# Reading a nanobody interface with the toxin RelE

The target is RelE, the toxin of a toxin–antitoxin addiction module from Gammaproteobacteria. The site is largely helical, joining stretches near both ends of the chain with a few strand and loop residues.

Target sequence: MSHAIEFIETPTFTRQIQAIATDDELKELQRTLIAQPDKGDLIQGTGGLRKIRMALGNQGKSGGARVIYFLATAERIYLILAYPKSVKDSLTPAEKAALKTLTHQLKGEVSK

The binder is a nanobody with three binding loops, CDR1, CDR2 and CDR3.

Starting sequence: QVQLVESGGGLVQAGASLRLSCAASGSLSGLLILGMGWYRQAPGKQRELVAAIASFTDKTNYADSVKGRFTISRDRAKNMVYLQMNSLKPEDTAVYYCNFRYFEGITLKNSWGQGTQVTVSS

Predicted starting complex, target first:
Amino acid sequence: MSHAIEFIETPTFTRQIQAIATDDELKELQRTLIAQPDKGDLIQGTGGLRKIRMALGNQGKSGGARVIYFLATAERIYLILAYPKSVKDSLTPAEKAALKTLTHQLKGEVSK
Amino acid sequence: QVQLVESGGGLVQAGASLRLSCAASGSLSGLLILGMGWYRQAPGKQRELVAAIASFTDKTNYADSVKGRFTISRDRAKNMVYLQMNSLKPEDTAVYYCNFRYFEGITLKNSWGQGTQVTVSS
């Protein structure tokens, strides 16, 4: 049974998503994650971050955006980064390590 | 780009207190700030972490040598980070650097200040 999920955007995600996607495209991503929160692939070395592709209206499947998110609880998802896939294919080891410290912080903020 | 300016250093006697300040300027909106901290470097030694504060939780972490004497804090509205340094010892003599660690877009960045000298005489 699906239930309400709180989506928490980082300030960076908010700016990024406004530059690349419409409100309807973001809502469709949210709908997808509500139906299956663990749909995105785990990113090794980040302490549990996931990546999922987001379709953009004027882009083909391979030209969409990548969204990095953290499924913190069954009811809470942090939306961390959003960028066109063409901008960055993969995170560097240093970036993964830095994001791991972020996921550790977010685990500490989760009240449940 | 984030610019950091430290202040509050000086020459003091052992047992005295100092408060270091770090002012962050530049466009901070839209940055994913992971953490802020103070590092120090004494002559002939490597730069070492003194204190850090996590951006989302305010959880602090201290070097063993300063626990109980130093306190890191910050002012979110003013983008300021502070280091209250009590019961100073000659071994605390070093240049103290402020550091912000953040993503700008999808690029991991570290910003450092120019440093402020702290000298503790016996």

All structures and outcomes here are computed predictions rather than measurements, and real binding may differ. Numbering runs sequentially along each chain and follows no antibody scheme. Every replacement is in the binder, and each mutant is made from and compared with the parent, the best design so far.

## The three binding loops

Does combining L34Y, F56I and R101T sacrifice predicted binding strength?

Result: Yes, predicted strength falls, and the starting design remains the parent. In that design, binder L34, F56 and R101 together cover target A98, L102 and L106. The mutant cannot be placed reliably on the target, so neither its contacts nor the replacement responsible can be identified.

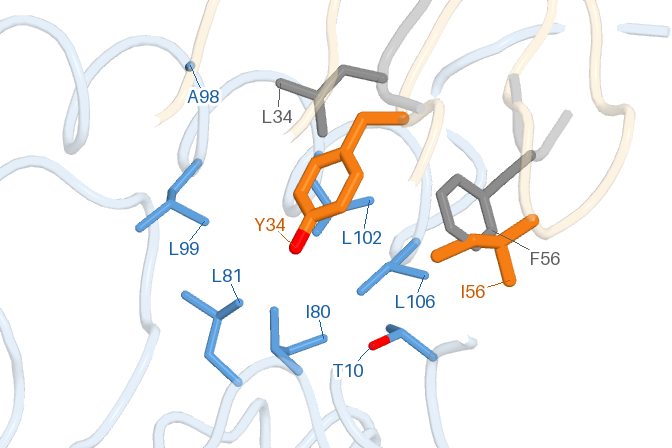
F56I and L34Y near target A98, L102 and L106, with old side chains in gray, new ones in orange and target residues in blue. Here and below, any dashes link polar atoms that lie close in one sampled model; a bond that most other predictions lack is treated as absent in the text.

Are S55R, F103Y and I106V together a help, a hindrance or neither?

Result: A predicted hindrance, so the parent stays. The parent's S55 backbone hydrogen-bonds to target Q105, its F103 lies against target E95, A98 and L99, and its I106 meets target Y83 and K88. The mutant's placement is too uncertain to show which of these contacts suffers.

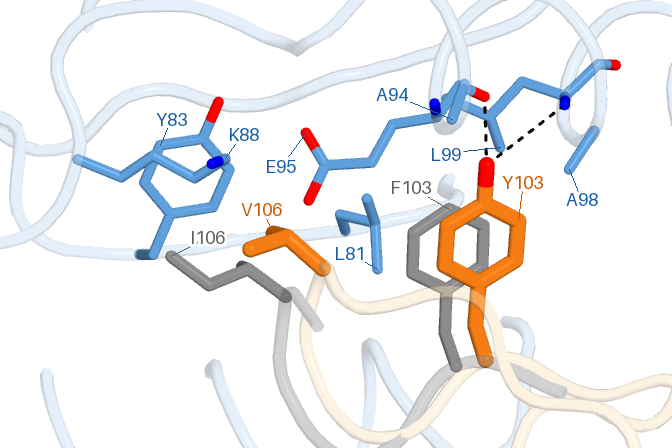
F103Y and I106V with target Y83, K88, E95, A98 and L99.

Would G30S, L34I and T57N strengthen the binder's grip?

Result: Yes, the predicted grip is far stronger, and this mutant becomes the parent. Binder S30 keeps the backbone hydrogen bond to target T12 and adds contact with target R15. Binder I34 gives up target A98 but holds L102 and the bond to Q105, while binder N57 touches target Q105 without reaching E109. The binder's unchanged L32 now also meets target L102. CDR1 may fit this nonpolar patch more snugly, but no single replacement can take the credit.

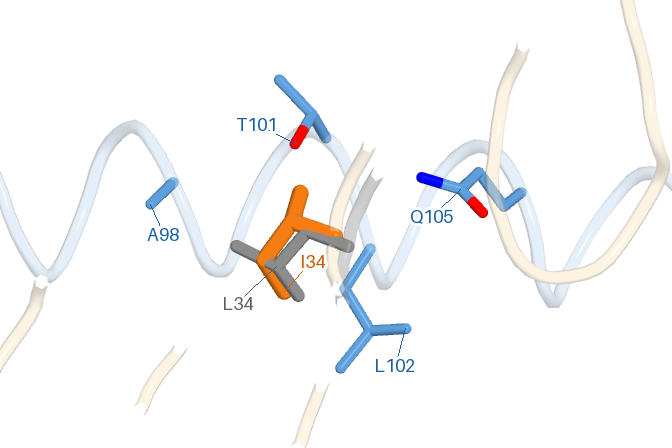
L34I with target A98, T101, L102 and Q105.

What happens to binding when the binder carries G105L and I106V?

Result: Predicted binding improves, and both replacements are carried forward. Binder G105 only grazes the target, whereas L105 rests against target Q16 and hydrogen-bonds to it through the backbone. The smaller binder V106 loses target V87, keeps Y83 and K88, and gains a backbone hydrogen bond to K88. These new bonds may anchor CDR3 better.

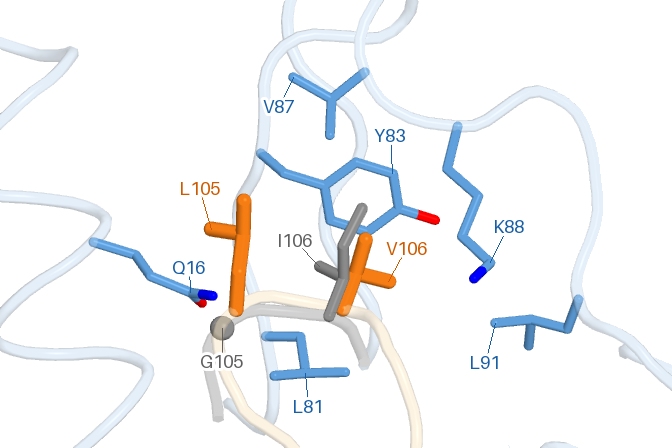
G105L and I106V with target Q16, Y83, V87 and K88.

## Side chains facing the target's helices

Does L32R make the binder stick better to the target?

Result: No, predicted binding is far worse, and the parent stays. Binder L32 lies against target T10 and L102, with its backbone bonded to T12. The mutant sits differently, its R32 touching target P11 and hydrogen-bonding to T14 and the backbone of E9. A long, charged side chain probably suits leucine's largely nonpolar seat poorly, and the new bonds do not appear to compensate.

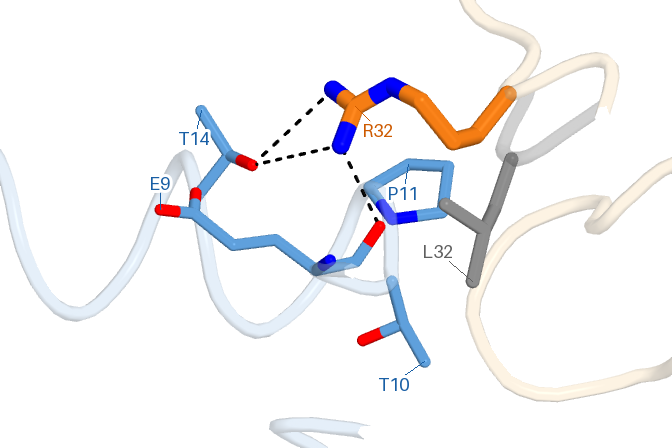
L32R with target E9, T10, P11 and T14, the parent binder superimposed on the mutant's pose.

Does binding get worse or better with F103Y?

Result: Much worse, by prediction, so the parent keeps F103. Tyrosine still touches target A98 and L99 but loses phenylalanine's contact with E95. Binder V106 also loses its bond to target K88, and binder L108 its hold on target A94 and E95. The only chemical difference is a hydroxyl group, which suggests that accommodating it displaces the neighbouring stretch of CDR3.

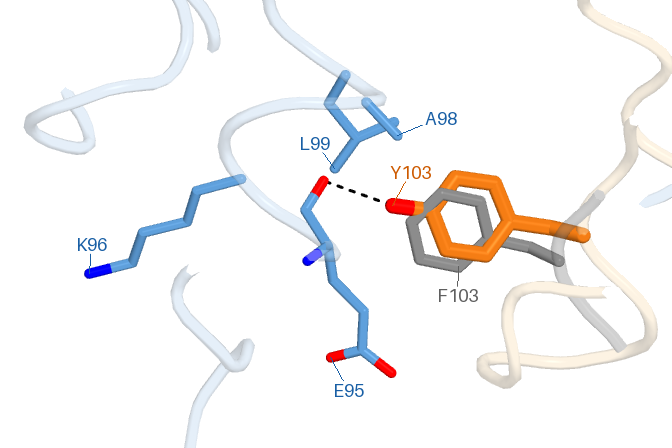
F103Y with target E95, K96, A98 and L99.

Does pairing S30G with F56G sacrifice predicted binding strength?

Result: Yes, the predicted loss is large, and neither is kept. The parent's S30 hydrogen-bonds to target T12 and R15, and its F56 covers target L102, Q105 and L106. The mutant docks differently: its G30 just brushes target P11, and its G56 backbone bonds to target R76 and the backbone of L106. Glycine removes packing surface and adds flexibility, either of which could matter.

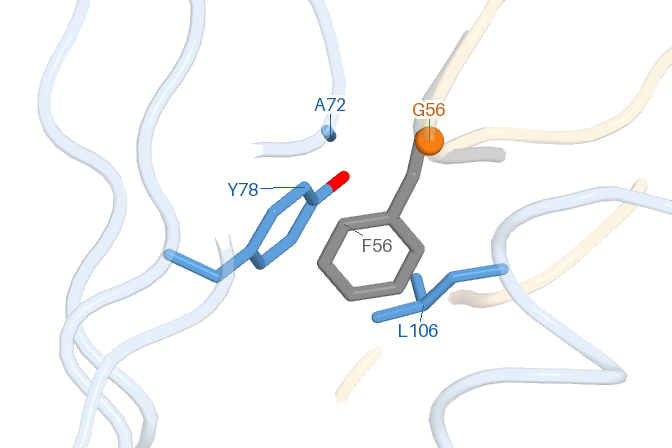
F56G with target A72, Y78 and L106, the parent binder superimposed on the mutant's pose.

What is the verdict on F56P with T107A: a help, a hindrance or neither?

Result: A hindrance in the prediction, and the parent stands. Of the target residues that binder F56 touches, proline retains only L106. Backbone bonds from binder positions 34, 55 and 56 to target Q105 disappear, and binder I34 shifts from target L102 to A98. Proline restricts the backbone and lacks an amide hydrogen, making it the likelier cause, since binder position 107 hardly meets the target in either form.

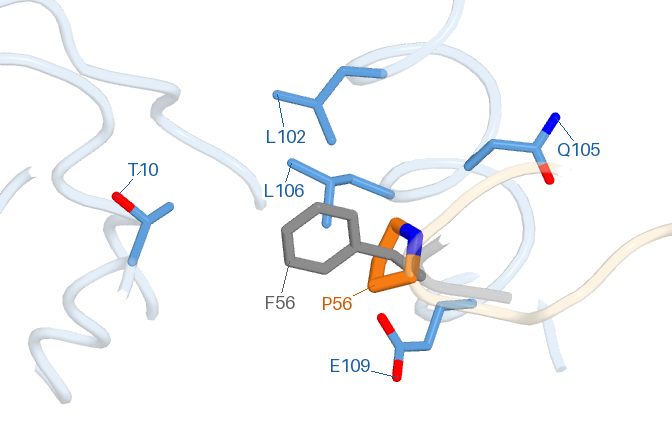
F56P with target L102, Q105 and L106.

Would L32D, V106A and L108K tighten the grip on the target?

Result: No, the modelled grip is far weaker, and all are dropped. In the parent, L32 meets target T10 and L102, V106 meets target Y83 and K88, and L108 lies along target A94, E95 and A98. No dependable arrangement emerges for the mutant. Charging or shrinking these nonpolar side chains plausibly undermines their packing, though the effects cannot be separated.

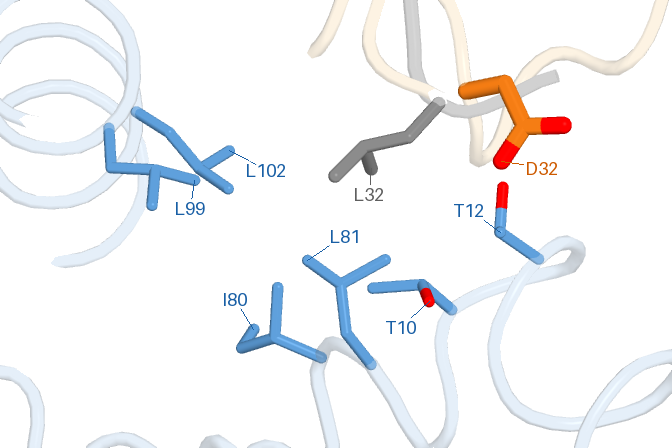
L32D with target T10, T12, L81 and L102, the mutant superimposed on the parent's pose.

## The rim and centre of the interface

What happens to binding when the binder carries S29D?

Result: Binding is expected to improve, and this mutant becomes the parent. Binder S29 only skims target P11, and D29 skims both P11 and R15, while binder S30 loses its backbone bond to target T12. These contacts do not explain the gain. Attraction between the negative aspartate and the target's positive R15 is one possibility, since charges can interact without close packing.

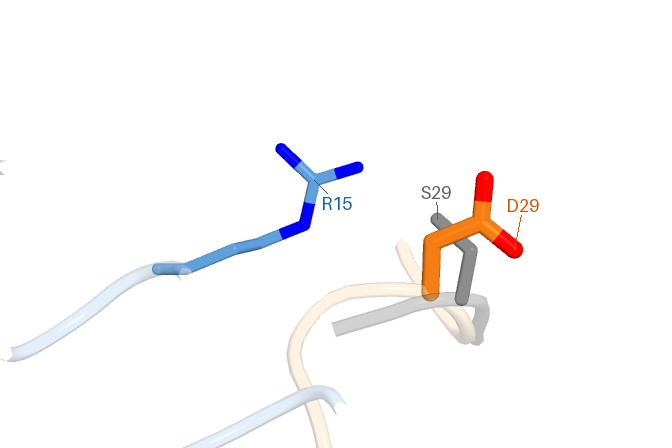
S29D with target R15.

Does F103A help the binder stick to the target?

Result: No, it makes predicted binding far worse and is discarded. Binder F103 spans target E95, A98 and L99, whereas the alanine mutant has no trustworthy placement. A methyl group presumably cannot fill the space left by the ring. Together with F103Y, this suggests a position sensitive to both size and polarity.

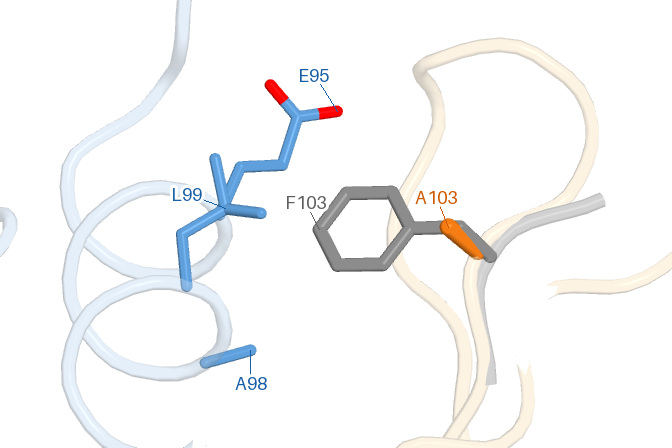
F103A with target E95, A98 and L99.

Is binding worse or better with F56G and T60I?

Result: Far worse, as computed, so the parent is unchanged. The binder again docks differently, exchanging the packing of its F56 on target L102, Q105 and L106 for backbone bonds to target R76 and L106. Binder position 60 makes no consistent contact before or after. Both mutants containing F56G fare alike, which points to the missing ring without isolating it.

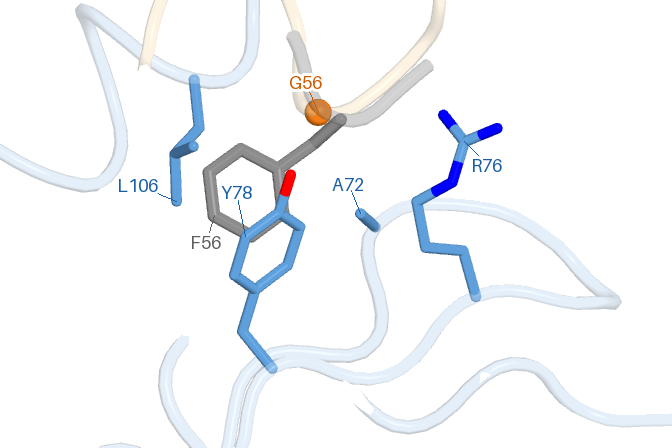
F56G with target A72, R76, Y78 and L106, the parent binder superimposed on the mutant's pose.

## Around target T12 and Q105

Does A54I sacrifice predicted binding strength?

Result: Yes, predicted strength drops sharply, and the parent keeps A54. Alanine sits against target Q105, and isoleucine reaches target T101 as well. Binder I34 trades target L102 for A98 and T101, and binder F56 gains target Y78, but the backbones of binder I34 and S55 lose their bonds to target Q105. The extra bulk seems to pry the loops away from that glutamine, so added contact need not mean a better fit.

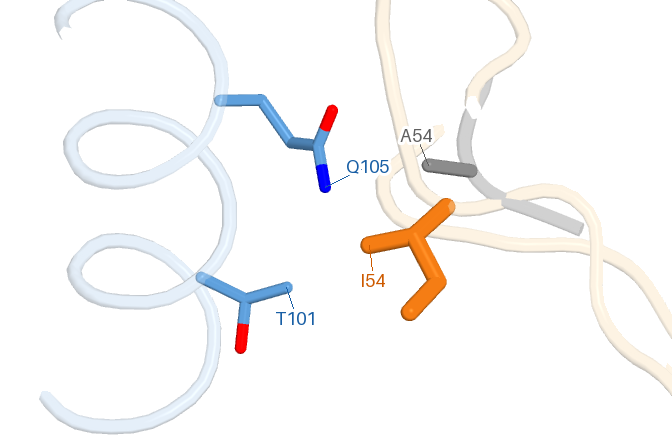
A54I with target T101 and Q105.

Are L31V and F56L a help, a hindrance or neither?

Result: Neither, really: predicted binding is about the same, and the parent stays. Binder V31 keeps the bond to target T12, which comes from the backbone. Binder L56 reproduces phenylalanine's contacts with target L102, Q105 and L106, suggesting that an aromatic ring is optional here. Binder V106 loses its bond to target K88 with no evident net cost.

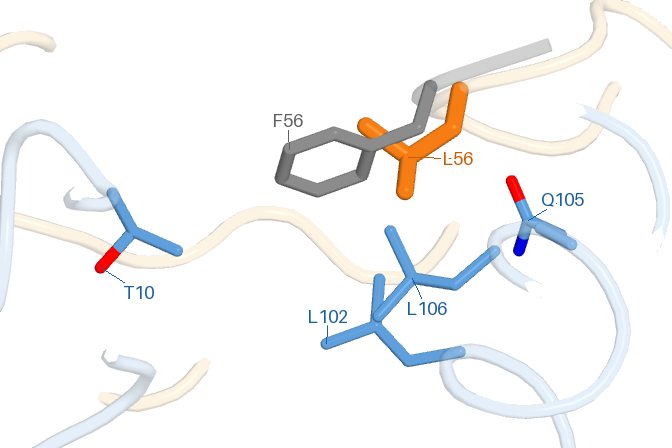
F56L with target T10, L102, Q105 and L106.

Would I34S, N57H and T107N strengthen the binder's hold?

Result: No, the predicted hold weakens greatly, and none is kept. The parent's I34 rests on target L102, its N57 touches target Q105 and E109 and bonds to the Q105 backbone, and its T107 is peripheral. The mutant cannot be positioned with confidence. A small, polar serine would cover the target's leucine poorly, but the other replacements may contribute.

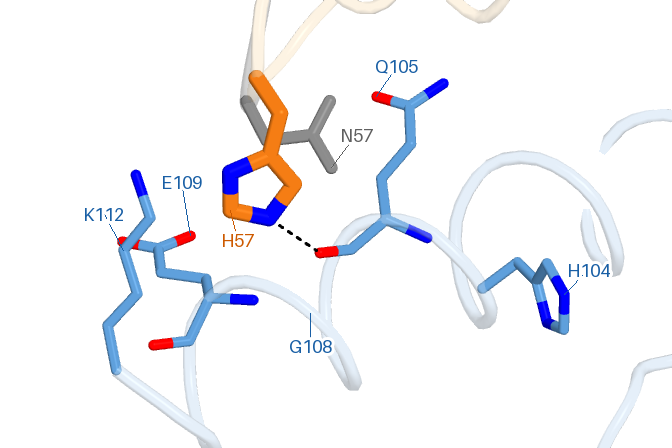
N57H with target H104, Q105, G108 and E109.

What happens to binding with L31V, M36I and R101K?

Result: Predicted binding stays about level, and the parent is retained. Binder position 31 keeps its backbone bond to target T12, binder position 36 has no lasting contact either way, and binder K101, like the arginine before it, only brushes target A98. Conservative replacements seem tolerated where the side chain does little at the interface.

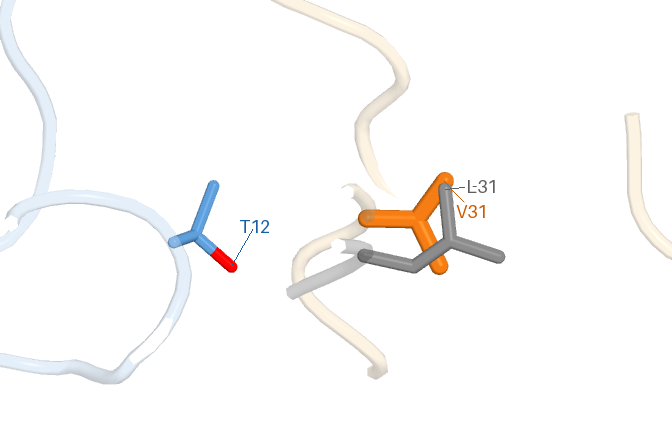
L31V with target T12.

Do F56L and R101K make the binder stick better?

Result: No, modelled binding stays roughly where it is, and neither is adopted. Binder L56 again covers target L102, Q105 and L106 and preserves the backbone bond to Q105, while binder position 101 remains marginal. Binder V106 again loses its bond to target K88. This supports leucine as an adequate substitute for the binder's F56.

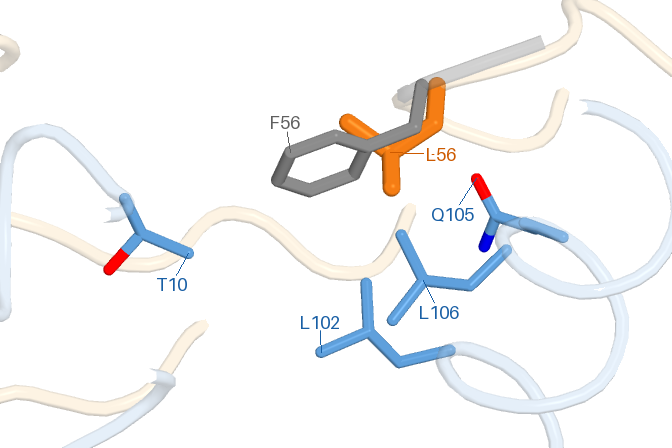
F56L beside target T10, L102, Q105 and L106.

Does binding get worse or better with L31V and D58G?

Result: Worse, according to the prediction, so the parent stays. Binder V31 keeps the bond to target T12, and binder position 58 has no consistent contact in either form. Elsewhere, binder L32, I34 and N57 lose packing against target L81, L102 and Q105 respectively, while binder F56, L105 and V106 gain target T10, Y83 and L91. Since L31V is tolerated in other combinations, the glycine may be responsible, perhaps by loosening CDR2.

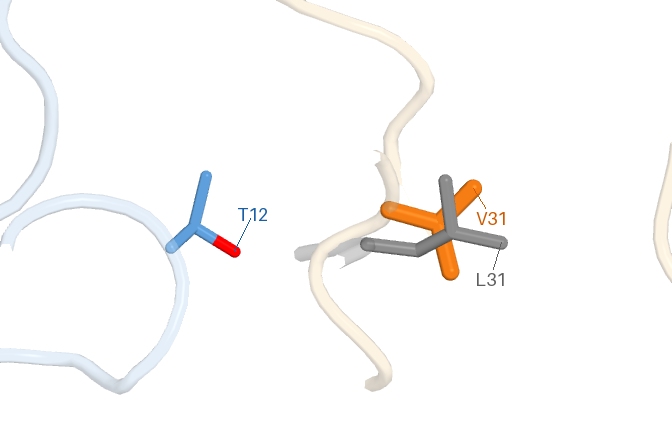
L31V beside target T12.

## The whole interface

The best design carries S29D, G30S, L34I, T57N, G105L and I106V. It is predicted to bind far better than the starting design, with moderate confidence in the modelled interface.

Final sequence: QVQLVESGGGLVQAGASLRLSCAASGSLDSLLIIGMGWYRQAPGKQRELVAAIASFNDKTNYADSVKGRFTISRDRAKNMVYLQMNSLKPEDTAVYYCNFRYFELVTLKNSWGQGTQVTVSS

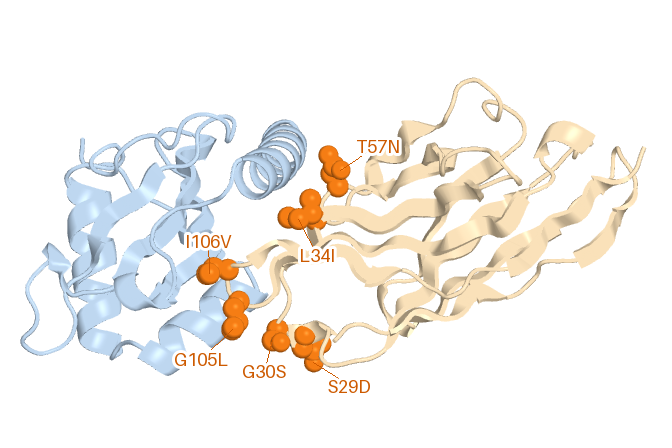
The final complex, with the target in pale blue, the binder in pale orange and side chains that differ from the start as orange spheres.

The predictions favor nonpolar cover for the target's helix around A98, L99, L102 and L106. On the binder, that means leucine at 32, isoleucine at 34, phenylalanine or leucine at 56, and phenylalanine at 103. Binder V106 extends the cover to target Y83 and K88, and binder L108 to target A94 and E95.

They also favor backbone hydrogen bonds: from binder 31 and 32 to target T12, from binder L105 to target Q16, and from binder 34, 55 and 56 to target Q105. A small alanine at binder 54 appears to leave room for that glutamine, with the binder's polar N57 alongside. At the rim, aspartate is preferred to serine at binder 29, near target R15.

The predictions argue against charge at binder 32, added bulk at 54, and tyrosine or alanine at 103. On the weaker evidence of combined replacements, they also disfavor serine or tyrosine at binder 34, glycine or proline at 56, and glycine at 58.